# Side-chain preferences of a minibinder against an alphaproteobacterial response regulator

The target was a response regulator transcription factor from Alphaproteobacteria, with the sequence: MTRLLIADDHPIMISGLQAALRDTGFDIVTTASTGEEALARLDARIDIIILDLRMPGMNGIEVLRTLRDRADPRPVVLLTAELSDSLLLDALALRVNGIVLKDRAQESLITCLERVRGGEQSIDPDLLRHAREVTERLEREADPLAALSRREREIAGHIAKGQRNREIAEHLGITEGTVKLYLHRIYGKLNVTSRIELALITRGIFEDE

The starting design was a 64-residue minibinder: SKAERKAYRIMNYIINMVKQGKKKSFIRYMVFLLEETLARGVFSPAMRKEVEDFAKYIKENELR

This is the structural model for those sequences.
Amino acid sequence: MTRLLIADDHPIMISGLQAALRDTGFDIVTTASTGEEALARLDARIDIIILDLRMPGMNGIEVLRTLRDRADPRPVVLLTAELSDSLLLDALALRVNGIVLKDRAQESLITCLERVRGGEQSIDPDLLRHAREVTERLEREADPLAALSRREREIAGHIAKGQRNREIAEHLGITEGTVKLYLHRIYGKLNVTSRIELALITRGIFEDE
Amino acid sequence: SKAERKAYRIMNYIINMVKQGKKKSFIRYMVFLLEETLARGVFSPAMRKEVEDFAKYIKENELR
């Protein structure tokens, strides 16, 4: 018998979940209508915590964060109508154990709870794929070298290795003057003002070469 | 190592995201990915400390 706390400020949702979980291995022993109430009613009987994101006062992410800050090891499942990119990534970063969309709860909640009880993470694969897509976009936007041409990347790589302009010129078969011209363009593209700042931005990127 | 190179890439992304004024939730997630890389990978003691110090700095000064 697995004991649940459910936090949701919609009584019809709580009643529906109570009915859906009847005669399962899951027993709702505590309910809450706010985040603060959820934390106040949480006791040693509770095995899994189910949180709606949108509640008066503390929202579901804030409750999850509080539990993680307290090092509470209990699994947390978010049950929510929708999930913005920022809330999805916050939930993942807080190591949420499951996410179930409310419009899919009747078909997926019990399976999610079974996996989470077994120590697994249960998040809709479409949400995980979306999180990867958001992450990849953020990485492209944060790539310090995205604006550089191939030649400019080569020069930036030599700077990251600590090479002086003369050494760079010899490696590339060009003049030091030409290296300085490339550096001027690189500084402009990366919005940096010094060789030292450039080297710091590129640290670690070119060690793969 | 491969993990160390990945950690440097993520740290650079975090620095740039801070400069760009990205939402703190996105920066927190990148710090989480950095910490996952640290936990799963093989790091020299010196590099492990550098990554740990960086993550702590970001959390304390940019994410509160």

The site centred on two largely helical stretches of the target, D85–R95 and T135–P144, where leucines and alanines lay among mostly acidic neighbours. The binder's second helix spanned both, while its first helix met the latter and extended toward target R203, E207 and D208. All structures and effects on binding were computed predictions, not measurements.

## 1. F32N

Binder F32, in helix 2, rested against target A93 and R95. With asparagine in its place, the mutant ranked far worse than the start and was discarded. No reliable binding mode emerged, probably because a small amide could not cover the nonpolar surface under the ring.

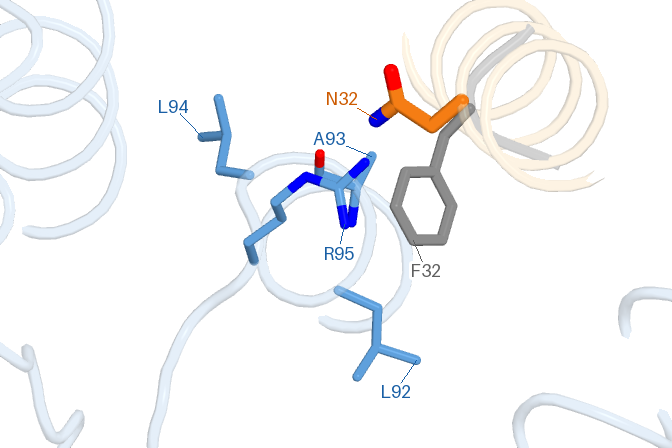
F32N overlaid on the earlier pose, with the old side chain in gray, the new one in orange and target L92–R95 in blue. Each close-up shows one of several predicted models, with close polar atoms joined by dashes; the discussion ignores those that don't recur across predictions.

## 2. Y8W, M17D and K22R

Binder Y8 hydrogen-bonded to target R203, M17 lay against L138 and A142, and loop residue K22 formed a salt bridge with E141. Changing them together was predicted to be very harmful, and the start was retained. The complex became uncertain. Aspartate beside a nonpolar patch with acidic neighbours was a plausible cause, though it was not isolated.

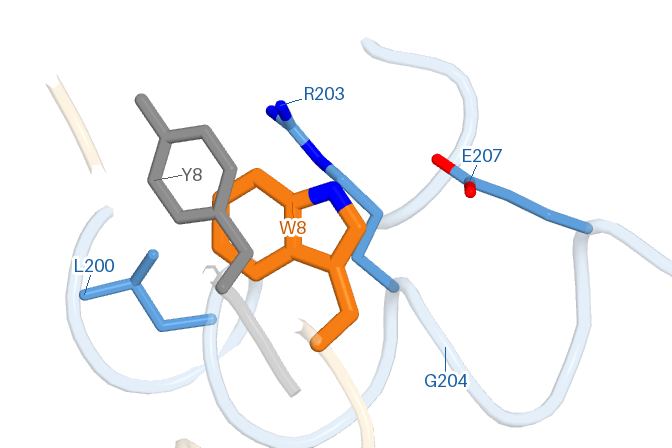
Y8W beside target L200, R203, G204 and E207.

## 3. Y29A

Binder Y29 reached from helix 2 to target L89, L92, A93 and T135. The alanine mutant ranked far worse and was dropped. It could not be placed reliably, suggesting that the ring anchored the helix on this hydrophobic patch.

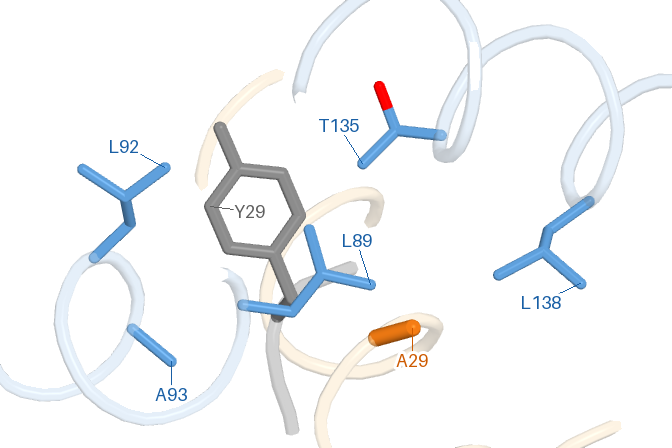
Y29A with target L89, L92, A93, T135 and L138.

## 4. Q20H

In helix 1, binder Q20 hydrogen-bonded to the backbone of target E141. Histidine was predicted to be harmful, so glutamine stayed. H20 found no lasting partner, and binder M17 lost its contact with target L138. The rigid ring probably could not reproduce the flexible amide's bonding geometry.

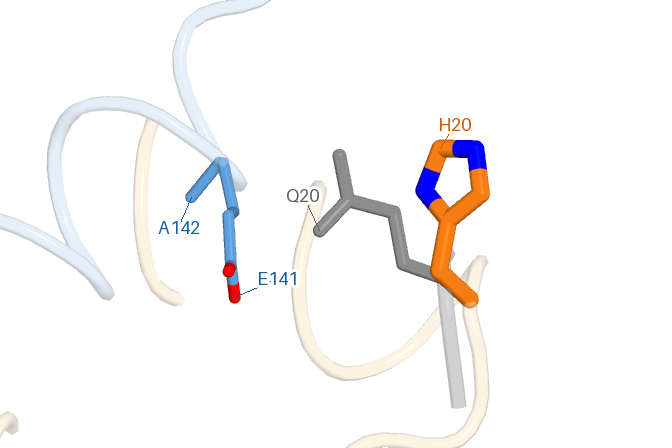
Q20H near target E141 and A142.

## 5. F26L

Binder F26, in helix 2, sat among target D85, S86, L89 and L138. Leucine ranked far worse and was rejected. The binder's position became unclear, implying that hydrophobicity was insufficient without the ring's size or flat shape.

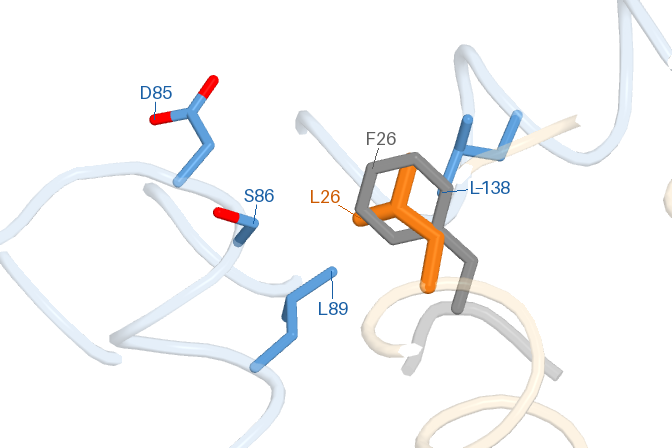
F26L among target D85, S86, L89 and L138.

## 6. I15R

Binder I15, in helix 1, had no persistent contact with the target. The arginine mutant ranked better and became the working design. R15 had no such contact either, so the interface did not explain the gain. Added positive charge may have suited the acidic site from a distance.

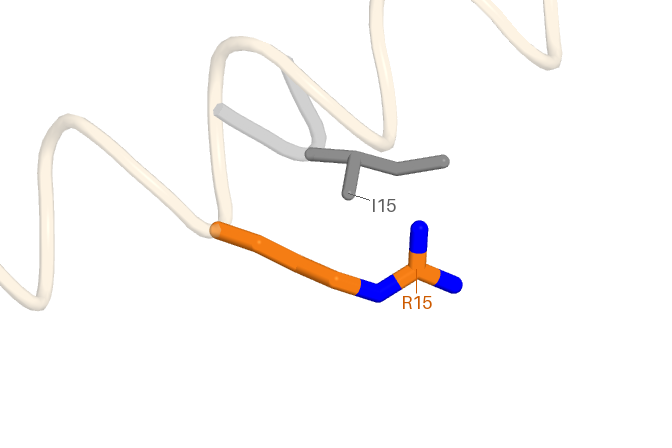
I15R, with no target residue close enough to be drawn.

## 7. Y13R, R28Q and E36D

Binder Y13 lay along the target's E139–P144 stretch. Binder R28 paired with target D90, close to the like-charged R65, and binder E36 paired with R95. The combination was predicted to be very harmful and was not kept. No dependable arrangement remained; lost aromatic packing or disrupted salt bridges could each have contributed.

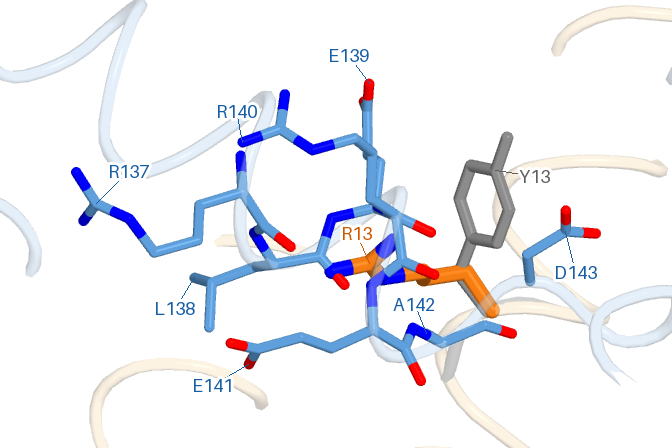
Y13R overlaid on the earlier pose beside target R137–D143.

## 8. M30F

Binder M30, in helix 2, only grazed target T135 and E139. Phenylalanine was predicted to be helpful and joined R15 in the working design. F30 packed against target T135, L138 and E139, while binder M17 lost contact with L138. The ring probably filled space that methionine had occupied loosely.

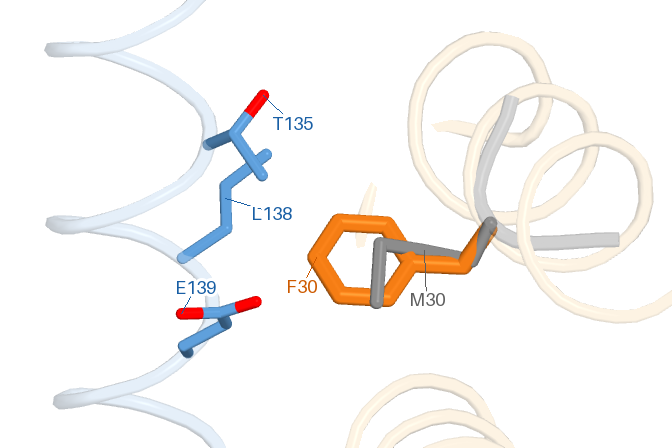
M30F with target T135, L138 and E139.

## 9. F26Y

This edit added a hydroxyl to the binder ring facing target D85, S86, L89 and L138. The ranking was essentially unchanged, and the working design kept F26. Tyrosine preserved those contacts, and binder Y13 picked up target D143. Alongside the leucine result, this suggested that the aromatic ring was what mattered.

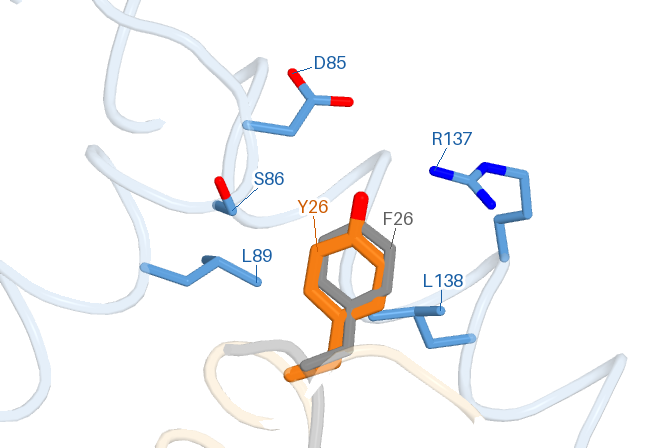
F26Y among target D85, S86, L89, R137 and L138.

## 10. Y13F, K23Q and Y29M

Binder Y13 touched target E139, A142 and P144, K23 brushed S86, and Y29 covered L89, L92 and A93. This mutant ranked far worse and was set aside. Its placement was unreliable. Losing the Y29 ring was a likely cause, given Y29A, but the other edits could not be excluded.

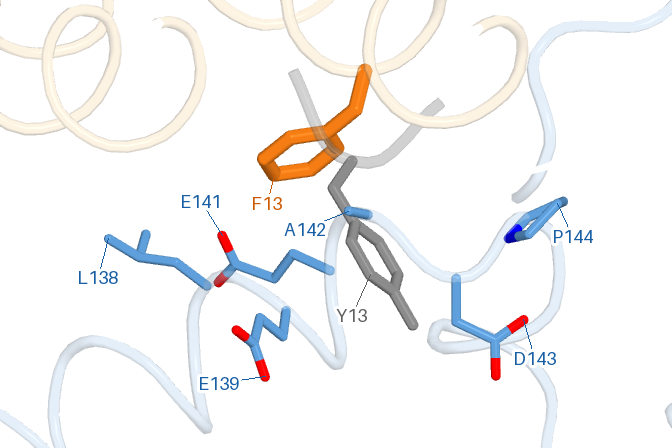
Y13F near target E139, A142, D143 and P144.

## 11. R5A, Y8R and F26Y

Early in helix 1, binder R5 lay against target R203 and formed a salt bridge with E207, whereas Y8 no longer had a stable partner. Binder F26 still met target D85, S86, L89 and L138. Together the edits ranked better, and all entered the working design.

Y26 kept the ring's contacts, neither A5 nor R8 engaged the target steadily, and binder Y13 lost target P144. Because F26Y alone had been predicted to be harmless but no help, the gain probably involved the helix 1 edits, although the contacts did not explain it.

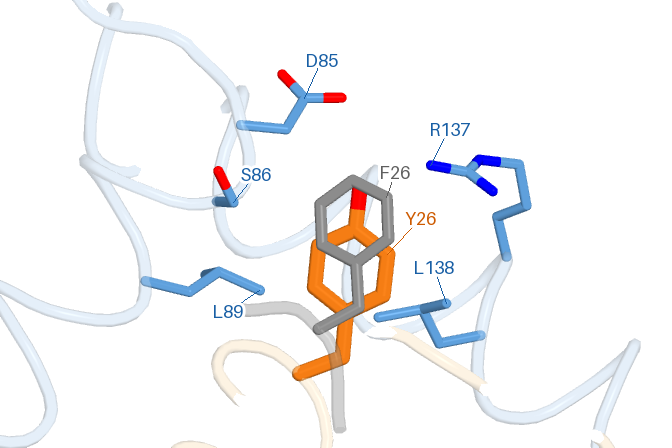
F26Y, one of the combined edits, with target D85, S86, L89, R137 and L138.

## 12. R15I, F32Y and L33F

Binder R15 lacked a regular partner, F32 rested on target A93 and R95, and L33 skimmed T135. The prediction was strongly harmful, and the working design stood. I15 remained unengaged, Y32 kept the same partners, and F33 lightly touched target E139. These small shifts did not account for the drop. Reversing I15R probably contributed, but the helix 2 edits may also have mattered.

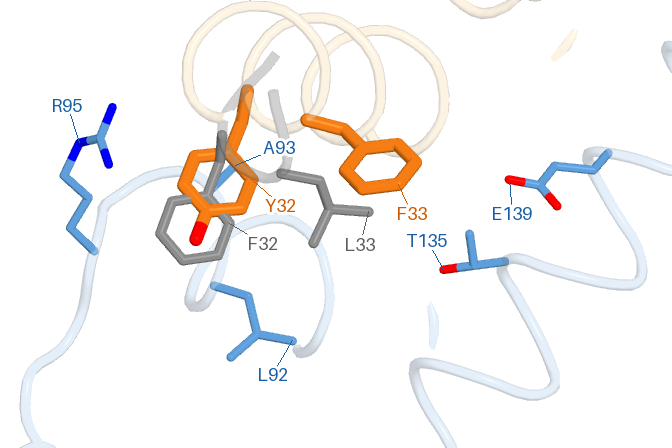
F32Y and L33F with target L92, A93, R95, T135 and E139.

## 13. Y26E, R28K and V31L

In helix 2, binder Y26 contacted target D85, S86, L89 and L138, R28 paired with D90, and V31 had no consistent contact. The mutant ranked far worse and was discarded. No clear binding mode was found. Glutamate was the likeliest cause, since it removed the ring and brought negative charge near target D85, but it was not tested alone.

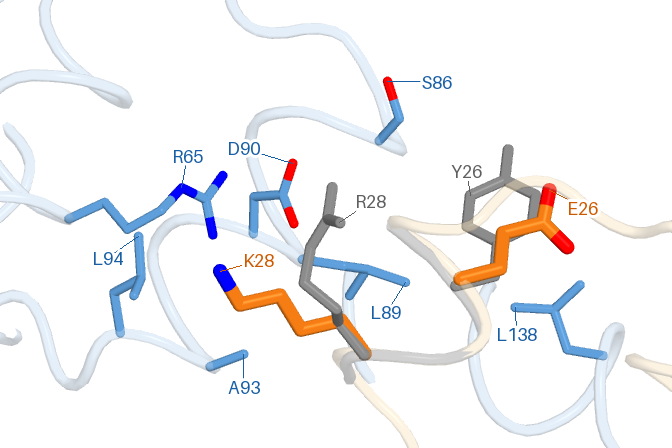
Y26E and R28K overlaid on the earlier pose near target R65, S86, L89, D90 and L138.

## 14. Y29N

Binder Y29 still covered target L89, L92 and A93. Asparagine was predicted to be very harmful, so tyrosine remained. As with alanine, the complex became uncertain, consistent with a need for a large side chain over this nonpolar patch.

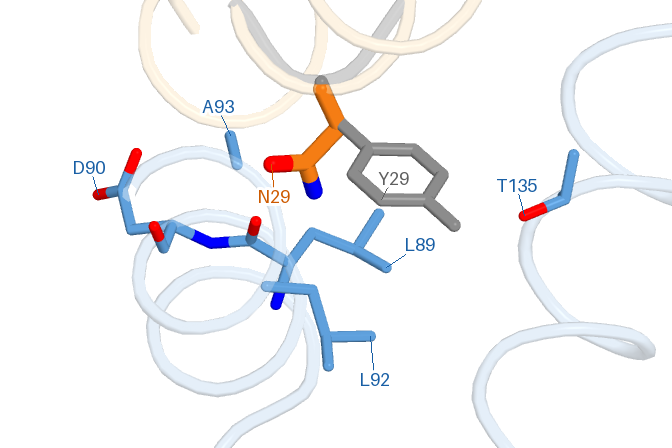
Y29N overlaid on the earlier pose with target L89, D90, L92, A93 and T135.

## 15. R28N

Binder R28 formed a salt bridge with target D90 but also approached the positive R65. Asparagine ranked about the same and was not carried forward. N28 made only glancing contact with target D90 and A93, while binder S25 gained a hydrogen bond to D90. That bond and reduced repulsion may have offset the lost salt bridge.

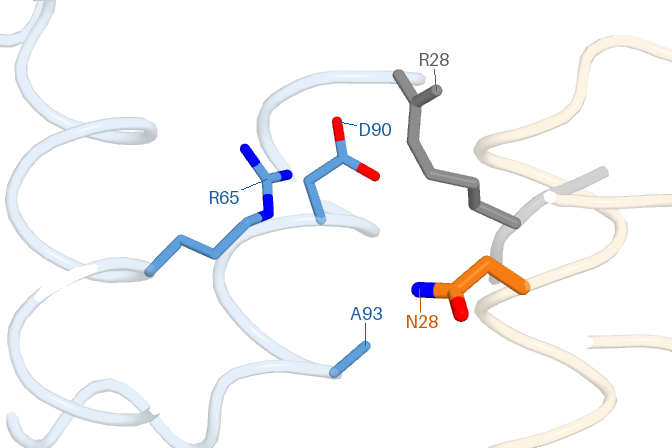
R28N near target R65, D90 and A93.

## 16. F30Y

Binder F30 lay against target T135, L138 and E139. Tyrosine ranked worse, leaving phenylalanine in place. Y30 hydrogen-bonded to target E139 and the T135 backbone but no longer packed against L138, while binder M17 gained contact with A142. The new bonds perhaps failed to repay the lost nonpolar packing and the cost of removing water from the hydroxyl.

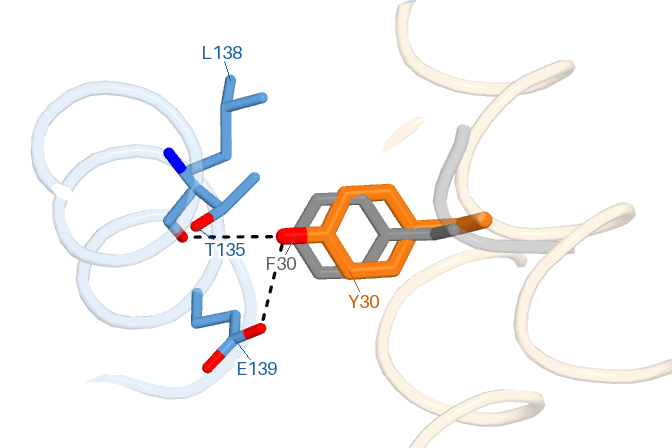
F30Y with target T135, L138 and E139.

## The final design and what the predictions favored

The best design was mutant 11, which carried R5A, Y8R, I15R, F26Y and M30F. It ranked far better than the start, and its interface was confidently predicted.

Final sequence: SKAEAKARRIMNYIRNMVKQGKKKSYIRYFVFLLEETLARGVFSPAMRKEVEDFAKYIKENELR

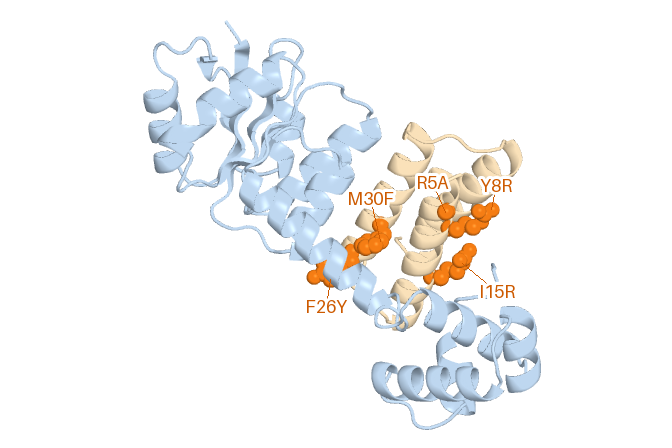
The final complex, with the target in pale blue, the binder in pale orange and side chains that differ from the start as orange spheres.

The predictions favored an aromatic face on binder helix 2: phenylalanine or tyrosine at position 26 against target L89 and L138, tyrosine at 29 over L89, L92 and A93, phenylalanine at 30 against T135, L138 and E139, and phenylalanine at 32 beside A93 and R95.

Around this core, glutamine was preferred to histidine at binder position 20, where it bonded to the target E141 backbone. Binder Y13, N16, K22 and E36 also kept their places in the interface, though none was tested alone. Position 28 accepted arginine or asparagine. Away from direct contact, the predictions favored binder R15 and, within a combined edit, A5 and R8.

The changes to avoid were smaller, nonaromatic side chains at binder positions 26, 29 and 32, and an added hydroxyl at 30. Acidic residues at 17 and 26 also appeared unfavorable, although that evidence came only from mutants with several edits.